Scientist: The target is 7,8-dihydroneopterin aldolase from unclassified Flavobacteriales, possibly just one domain of it: MGKIIVRDITTYAYHGCLPSEKKIGGIYKTTLWIQGDFSESEIEDDLNKTIDYEEVSEIVVSEMNKSSDLIENVGRRIIEKMMVNFPNIKKLKVKVVKIKPPINADVPQVEYIIKKKR

The starting design is a 94-residue minibinder: GQKFLINGELLTIAEMEEKIRQLAKDLGLTNAAAVELVVARFREHANMAISYYGPGDPAKLNEIIARIFDVYTDPDYLAEEVAKMERIIAAANQ

In silico complex, binder last:
């Protein structure tokens, strides 16, 4: 069982509870750890028998463009859409990073991690 | 520096920062350290937009910079943010 990692898909998005967050936006980075049986693509060198990184990026960008109050919500939407669109995934981890959140402390980022297995 | 069209005027980020400082002064927000933390937050947001949109979409970048500036020059928002930074500074001095 192999693992594909798509690291730091970078989007500008408008998540957060504050009205100012919904107007200003910010940078979010999404990483996916995708585990499944990729033995056919390993043997046959067939792009159609693996996870298409462009499709992964399109899912992430699409869900990030739908504003949420909480990064937990967008993280759940991403992992659920991935599991539906790629039935061959056995295990999936998604990390959503909010860069420089508007917190009353000097916090460089906040991360949410969600996992799902079939 | 890079200039942005803001309400009919071409401004650099540094010039926008000065306008935020002047607005704070006009509002009687006299805690200079707190005001500078708010100005730093403005600069962080502007730099995030520049890093993401700057190479490829100058019209979109200008729209977003103008929106960030509009938020930071709303008098109620600026006063609230300065008050938040005053509380952080006070807590750090405990």
């Amino acid at each position: 069982m192999g693992k594909i990692i798509v690291r730091d898909i970078t989007t500008y998005a408008y998540h957060g509870c504050l009205p100012s967050e919904k107007k200003i936006g910010g940078i979010y980075k999404t990483t996916l750890w995708i585990q499944g049986d990729f033995s056919e693509s390993e043997i046959e060198d067939d792009l159609n028998k693996t996870i298409d990184y462009e499709e992964v990026s399109e899912i992430v960008v699409s869900e990030m463009n739908k504003s949420s109050d909480l990064i937990e919500n967008v993280g759940r939407r991403i992992i659920e859409k991935m599991m539906v669109n790629f039935p061959n995934i056995k295990k999936l981890k998604v990390k959503v990073v909010k860069i420089k959140p508007p917190i009353n402390a000097d916090v460089p980022q906040v991360e949410y991690i969600i996992k799902k297995k079939r | 520096g890079q200039k942005f069209l803001i309400n009919g005027e071409l401004l650099t980020i540094a010039e926008m920062e000065e306008k935020i400082r002047q607005l704070a002064k006009d509002l009687g927000l006299t805690n200079a350290a707190a005001v500078e933390l708010v100005v730093a937050r403005f600069r962080e947001h502007a730099n995030m937009a520049i890093s993401y949109y700057g190479p490829g979409d100058p019209a979109k970048l200008n729209e977003i910079i103008a929106r960030i500036f509009d938020v930071y020059t709303d008098p109620d928002y600026l006063a609230e943010e300065v008050a938040k930074m005053e509380r952080i500074i006070a807590a750090a001095n405990q």

Where do they meet?

Colleague: The target's site spans strand residues T10, T11, Y12, G26, I27 and I99, helix residues S20, K23 and I24, and loops carrying Y14 and K100 through N104. The binder faces it with helices 2, 3 and 4. All the structures and binding effects here come from computation rather than measurement.

Scientist: Would you expect A49→M with Y53→Q to loosen this binder's hold on the target?

Colleague: Yes, the predicted hold is far looser, so the starting design remains the running best. Both original residues, on helix 2, rest against target Y12. The variant has no reliable placement, so its contacts are unknown. Crowding at 49 or the loss of a ring at 53 could be responsible.

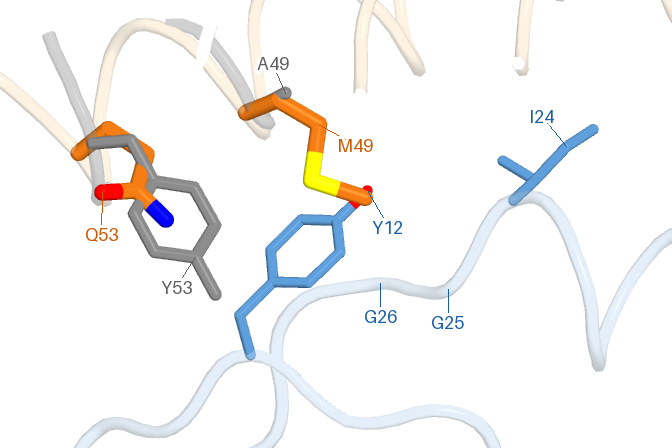
A49→M and Y53→Q, laid onto the earlier pose near target Y12 and I24, with old side chains gray, new ones orange and target residues blue. Each close-up shows one of several predicted models, with close polar atoms joined by dashes; some don't hold up in repeat predictions, and the text doesn't count them.

Scientist: I'm curious whether S51→R, I64→V and R67→W leave the target bound more firmly than the running best does.

Colleague: No, far less firmly in the prediction. Originally, S51 on helix 2 grazes target I27, while I64 and R67 on helix 3 meet target Y12 and K23. The variant cannot be positioned with confidence, and I can't separate the effects of two bulkier side chains and a shorter one.

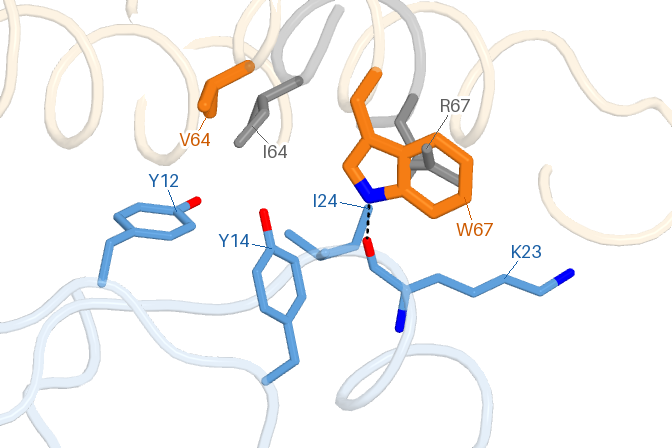
R67→W and I64→V beside target Y12, Y14, K23 and I24.

Scientist: Give me a call on M48→Q with I88→V: keep, cut, or indifferent?

Colleague: Keep; predicted binding improves, making this the running best. On helix 2, Q48 retains methionine's contact with target I27 and adds a hydrogen bond to its backbone. On helix 4, V88 touches target N104 as isoleucine does. An amide suits an exposed strand backbone, which may explain the gain, though neither substitution is tested alone.

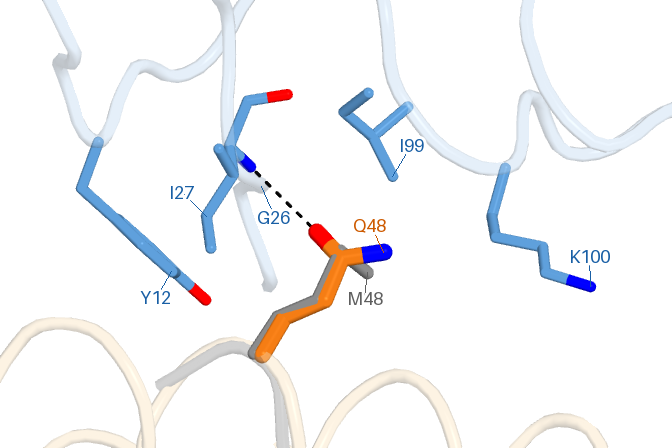
M48→Q near target G26, I27 and I99.

Scientist: Tell me what I68→L does to affinity for the target.

Colleague: It lowers predicted affinity, so I68 stays. Either side chain on helix 3 lies against target I24. The variant even gains hydrogen bonds, from binder R41 and Y52 to the backbones of target I103 and T10. The contacts don't explain the drop; perhaps isoleucine's branching fits better.

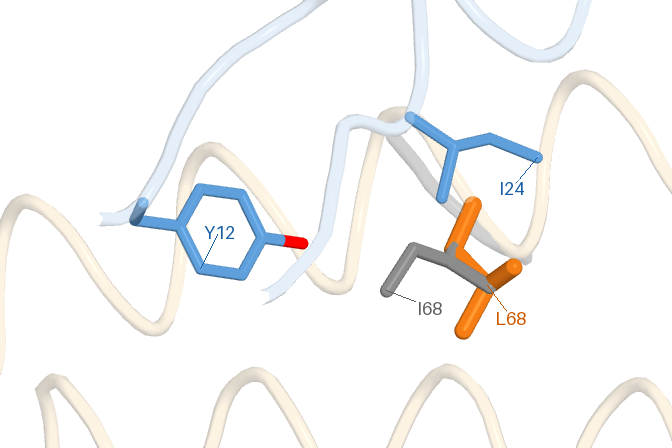
I68→L beside target Y12 and I24.

Scientist: What happens to binding when the binder carries A49→E?

Colleague: It probably deteriorates sharply, and no dependable pose emerges. Alanine stays, tucked against target Y12. I infer that this spot has little room for a longer side chain, which also fits the methionine variant. Burying a charge could add to the cost.

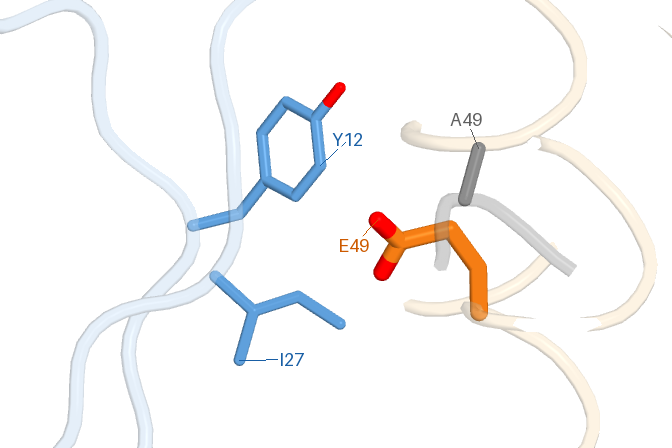
A49→E near target Y12 and I27.

Scientist: True or false: Y53→F would boost the binder's affinity.

Colleague: False; predicted affinity stays about level, and the running best stands. Phenylalanine keeps the contact with target Y12, suggesting that the hydroxyl is dispensable. Elsewhere, binder A49 loses touch with that target tyrosine, and binder R41 gains a hydrogen bond to the backbone of target I103.

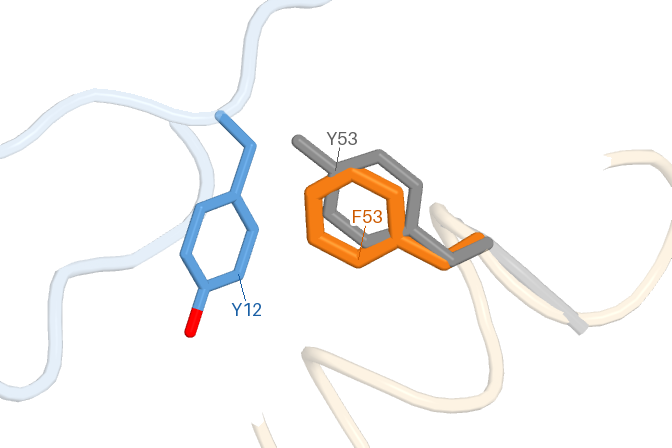
Y53→F against target Y12.

Scientist: Would you expect Y52→H with Y53→K to loosen the hold?

Colleague: Yes, it loosens greatly in the model, and both tyrosines stay. On helix 2, H52 still covers target T10, T11, Y12 and I27, but K53 has no lasting contact to replace the one with target Y12. Binder Q48 also loses its bond to target I27, and binder V88 leaves target N104. Losing the ring at 53 may matter, though the smaller, more polar ring at 52 could too.

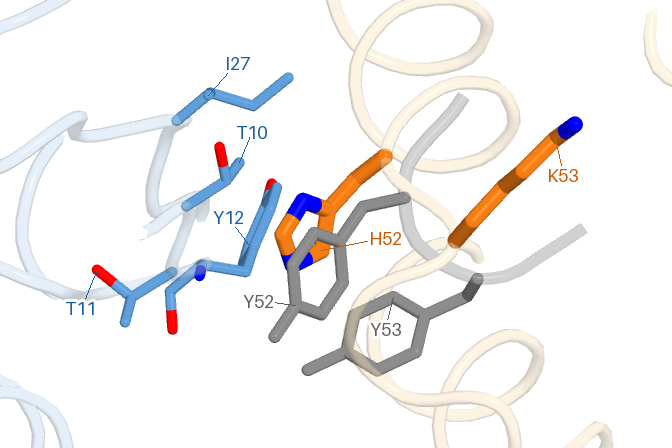
Y52→H and Y53→K beside target T10, T11, Y12 and I27.

Scientist: I'd appreciate your insight on whether H45→D leaves the target bound more firmly than the running best does.

Colleague: Yes, more firmly by prediction, and it becomes the running best. Both histidine and aspartate on helix 2 touch target I24. What's new is a hydrogen bond from binder Q48 to the backbone of target I99. The shorter side chain may let the helix settle, and its negative charge may suit a site bordered by lysines.

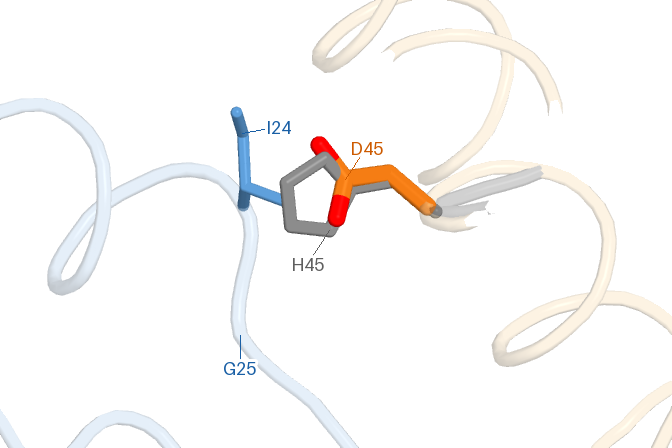
H45→D next to target I24 and G25.

Scientist: Keep, cut, or indifferent on Y53→W, I64→A and V88→I?

Colleague: Indifferent; predicted binding is roughly flat, so none carries forward. W53 still meets target Y12, A64 no longer reaches it, and I88 keeps contact with target N104. Binder R67 trades its hydrogen bond to target Y14 for one to the backbone of target K22. Binder R41 and Q48 lose their backbone bonds to target P101 and I99, respectively. The larger ring might offset some losses, but that isn't isolated.

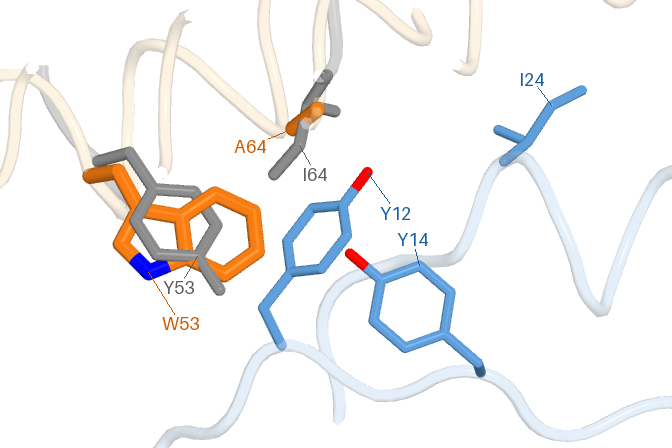
Y53→W and I64→A near target Y12, Y14 and I24.

Scientist: Tell me what Y52→R does to affinity.

Colleague: It lowers it drastically in the prediction, leaving no trustworthy pose. Y52 stays, spanning target T10, T11, Y12 and I27. A broad aromatic face seems to suit this strand surface better than a flexible, charged chain does.

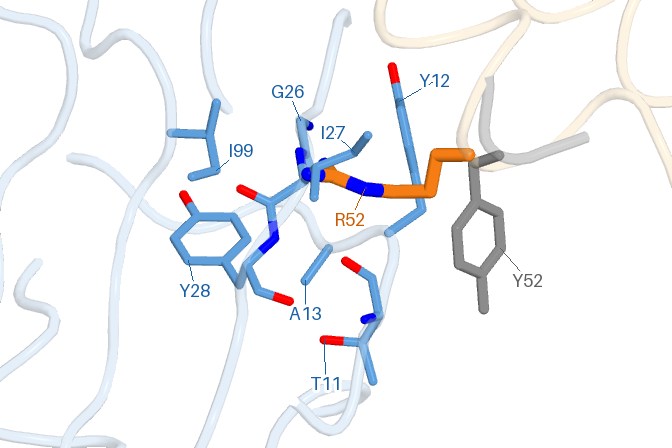
Y52→R, laid onto the earlier pose near target T11, Y12 and I27.

Scientist: What happens to binding with R41→Y and E44→S?

Colleague: It probably deteriorates, so neither is kept. From helix 2, R41 hydrogen-bonds to the backbones of target K100 and P101 and leans on target P102. Y41 instead touches target P101 and I103, bonding to the I103 backbone and to target D106. At 44, serine touches target P101, whereas glutamate meets target K100. Binder L37 replaces V88 against target N104. The new contacts apparently don't make up for the original grip on this loop.

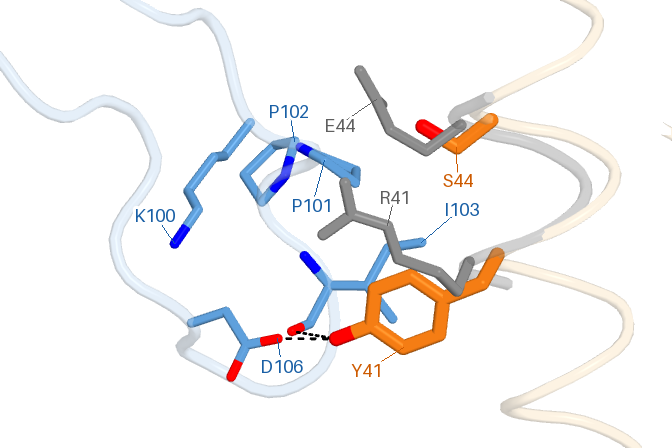
R41→Y and E44→S along target K100 through I103 and D106.

Scientist: True or false: E44→M with K84→H would boost affinity.

Colleague: False; predicted affinity goes down, and the running best holds. M44 still touches target K100, but without a complementary charge. On helix 4, H84 hydrogen-bonds to target N104, which lysine only brushes, while binder Q48 loses its bond to target I99. Removing the acid may contribute, though the pair shares the result.

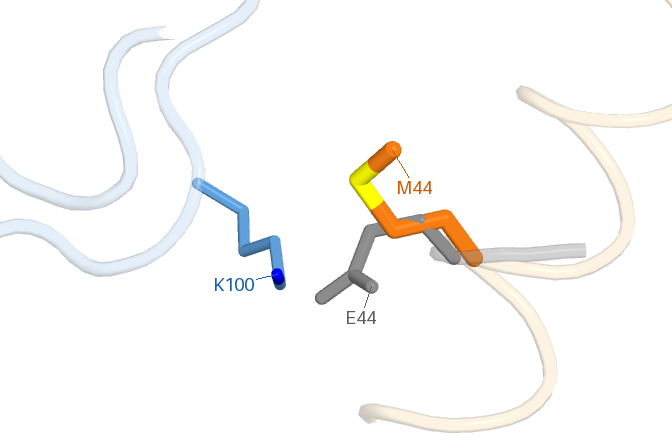
E44→M beside target K100.

Scientist: Would you expect D45→E with V88→L to loosen the hold?

Colleague: Yes, the computed hold is much looser, so D45 and V88 stay. Position 45 still touches target I24, and position 88 still touches target N104, so the contacts don't account for it. Each side chain grows by one carbon, which hints at a tight fit at one or both positions.

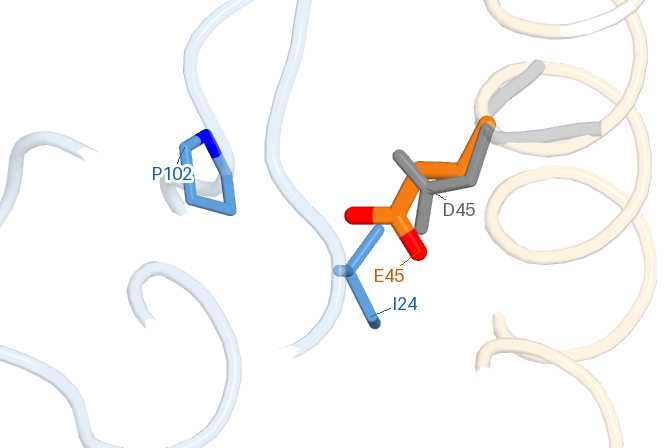
D45→E near target I24 and P102.

Scientist: I'm curious whether E44→Y, A49→L and K84→R leave the target bound more firmly than the running best does.

Colleague: No, far less firmly, the prediction says, with no credible placement. The original residues meet target K100, Y12 and, faintly, N104, respectively. Enlarging A49 again coincides with losing the pose, which fits crowding there, although the other substitutions may contribute.

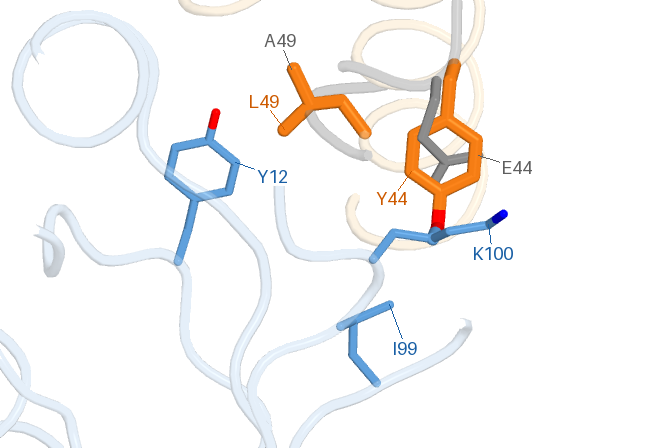
E44→Y and A49→L near target Y12, I99 and K100.

Scientist: What's your call on I64→L with Y77→F: keep, cut, or indifferent?

Colleague: Keep; modelled binding improves, and this is now the running best. L64 maintains the contact with target Y12, and F77 on helix 4 maintains the one with target S20. Binder A49 drops its contact with target Y12. A subtler nonpolar fit is plausible, but the contacts reveal neither the cause nor which substitution helps.

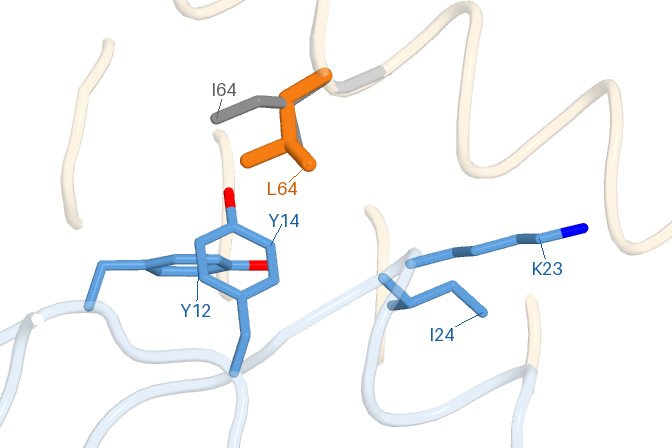
I64→L among target Y12, Y14, K23 and I24.

Scientist: Tell me what R41→I with R67→Y does to affinity.

Colleague: It lowers predicted affinity steeply, so both arginines stay. I41 gives up the hold on target K100, P101 and P102. Y67 rests against target K23 but lacks arginine's hydrogen bonds to that backbone and to target Y14. Binder V71 also loses target K23. Arginine's long reach and hydrogen-bond donors probably matter at one or both sites.

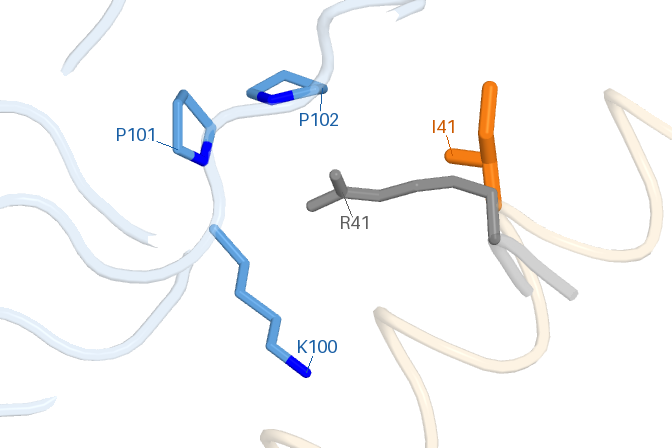
R41→I beside target K100, P101 and P102.

Scientist: What happens to binding with E44→K?

Colleague: It probably deteriorates, and E44 stays. Lysine still touches target K100, but now like charges sit together, and binder Q48 loses its bond to target I99. Since the serine, methionine and tyrosine variants also fare worse in the predictions, I infer that an acid suits this position.

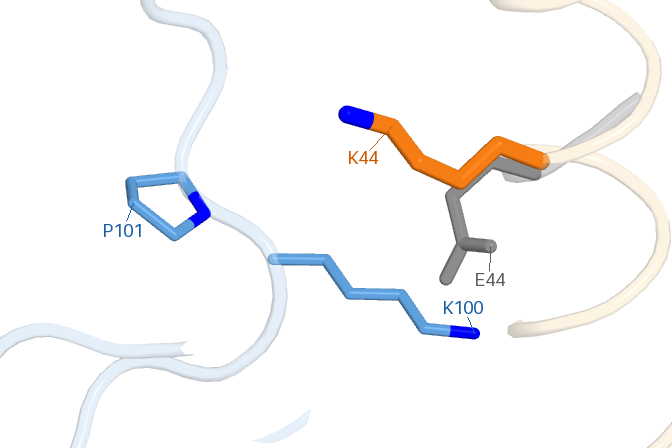
E44→K near target K100 and P101.

Scientist: True or false: M16→L, N62→Q and M85→K would boost affinity.

Colleague: True, predicted affinity goes up, and all three are kept. Positions 16 on helix 1 and 62 on helix 3 make no persistent target contact before or after. On helix 4, K85 turns methionine's simple contact with target N104 into a hydrogen bond. That is a plausible source of the gain, though the other two could act through the binder's fold.

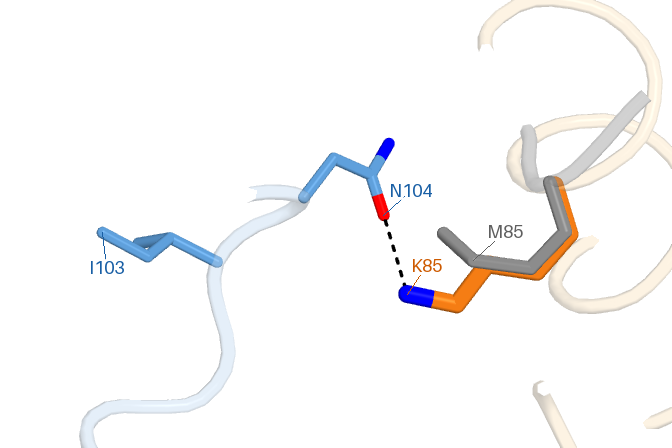
M85→K beside target I103 and N104.

Scientist: Which design comes out best overall?

Colleague: That last variant, with a confidently modelled interface and far better predicted binding than the start. It carries M16→L, H45→D, M48→Q, N62→Q, I64→L, Y77→F, M85→K and I88→V: GQKFLINGELLTIAELEEKIRQLAKDLGLTNAAAVELVVARFREDANQAISYYGPGDPAKLQELIARIFDVYTDPDFLAEEVAKKERVIAAANQ

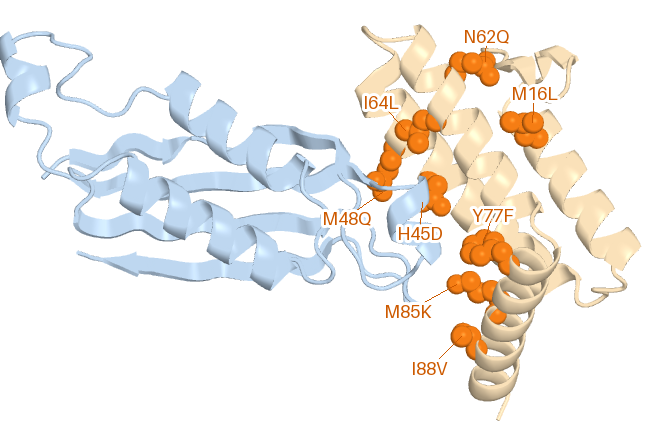
The final complex, with the target pale blue, the binder pale orange and side chains that differ from the start as orange spheres.

Scientist: So what does this target want from a binder?

Colleague: The predictions favor aromatic and nonpolar cover over target Y12 and I24. On the binder, that means tyrosine at 52, an aromatic ring at 53 and leucine at 64, with a small alanine at 49. Binder I68, V71 and Y72 surround target I24, and F77 meets target S20, though 71 and 72 are never varied.

Around that center, they favor well-placed polar groups. Binder Q48 bonds to the backbones of target I27 and I99, R41 to those of target K100 and P101, and R67 to target Y14 and the K23 backbone. Acids suit binder positions 44 and 45, with the short aspartate at 45, while binder K85 and V88 meet target N104. Several of these preferences rest on combined substitutions.

They argue against enlarging 49, putting arginine at 52, leucine at 68 or lysine at 44, and, less certainly, removing the ring at 53 or the arginines at 41 and 67. An extra hydrogen bond alone is no assurance of better predicted binding, since several variants gain one and still fall behind.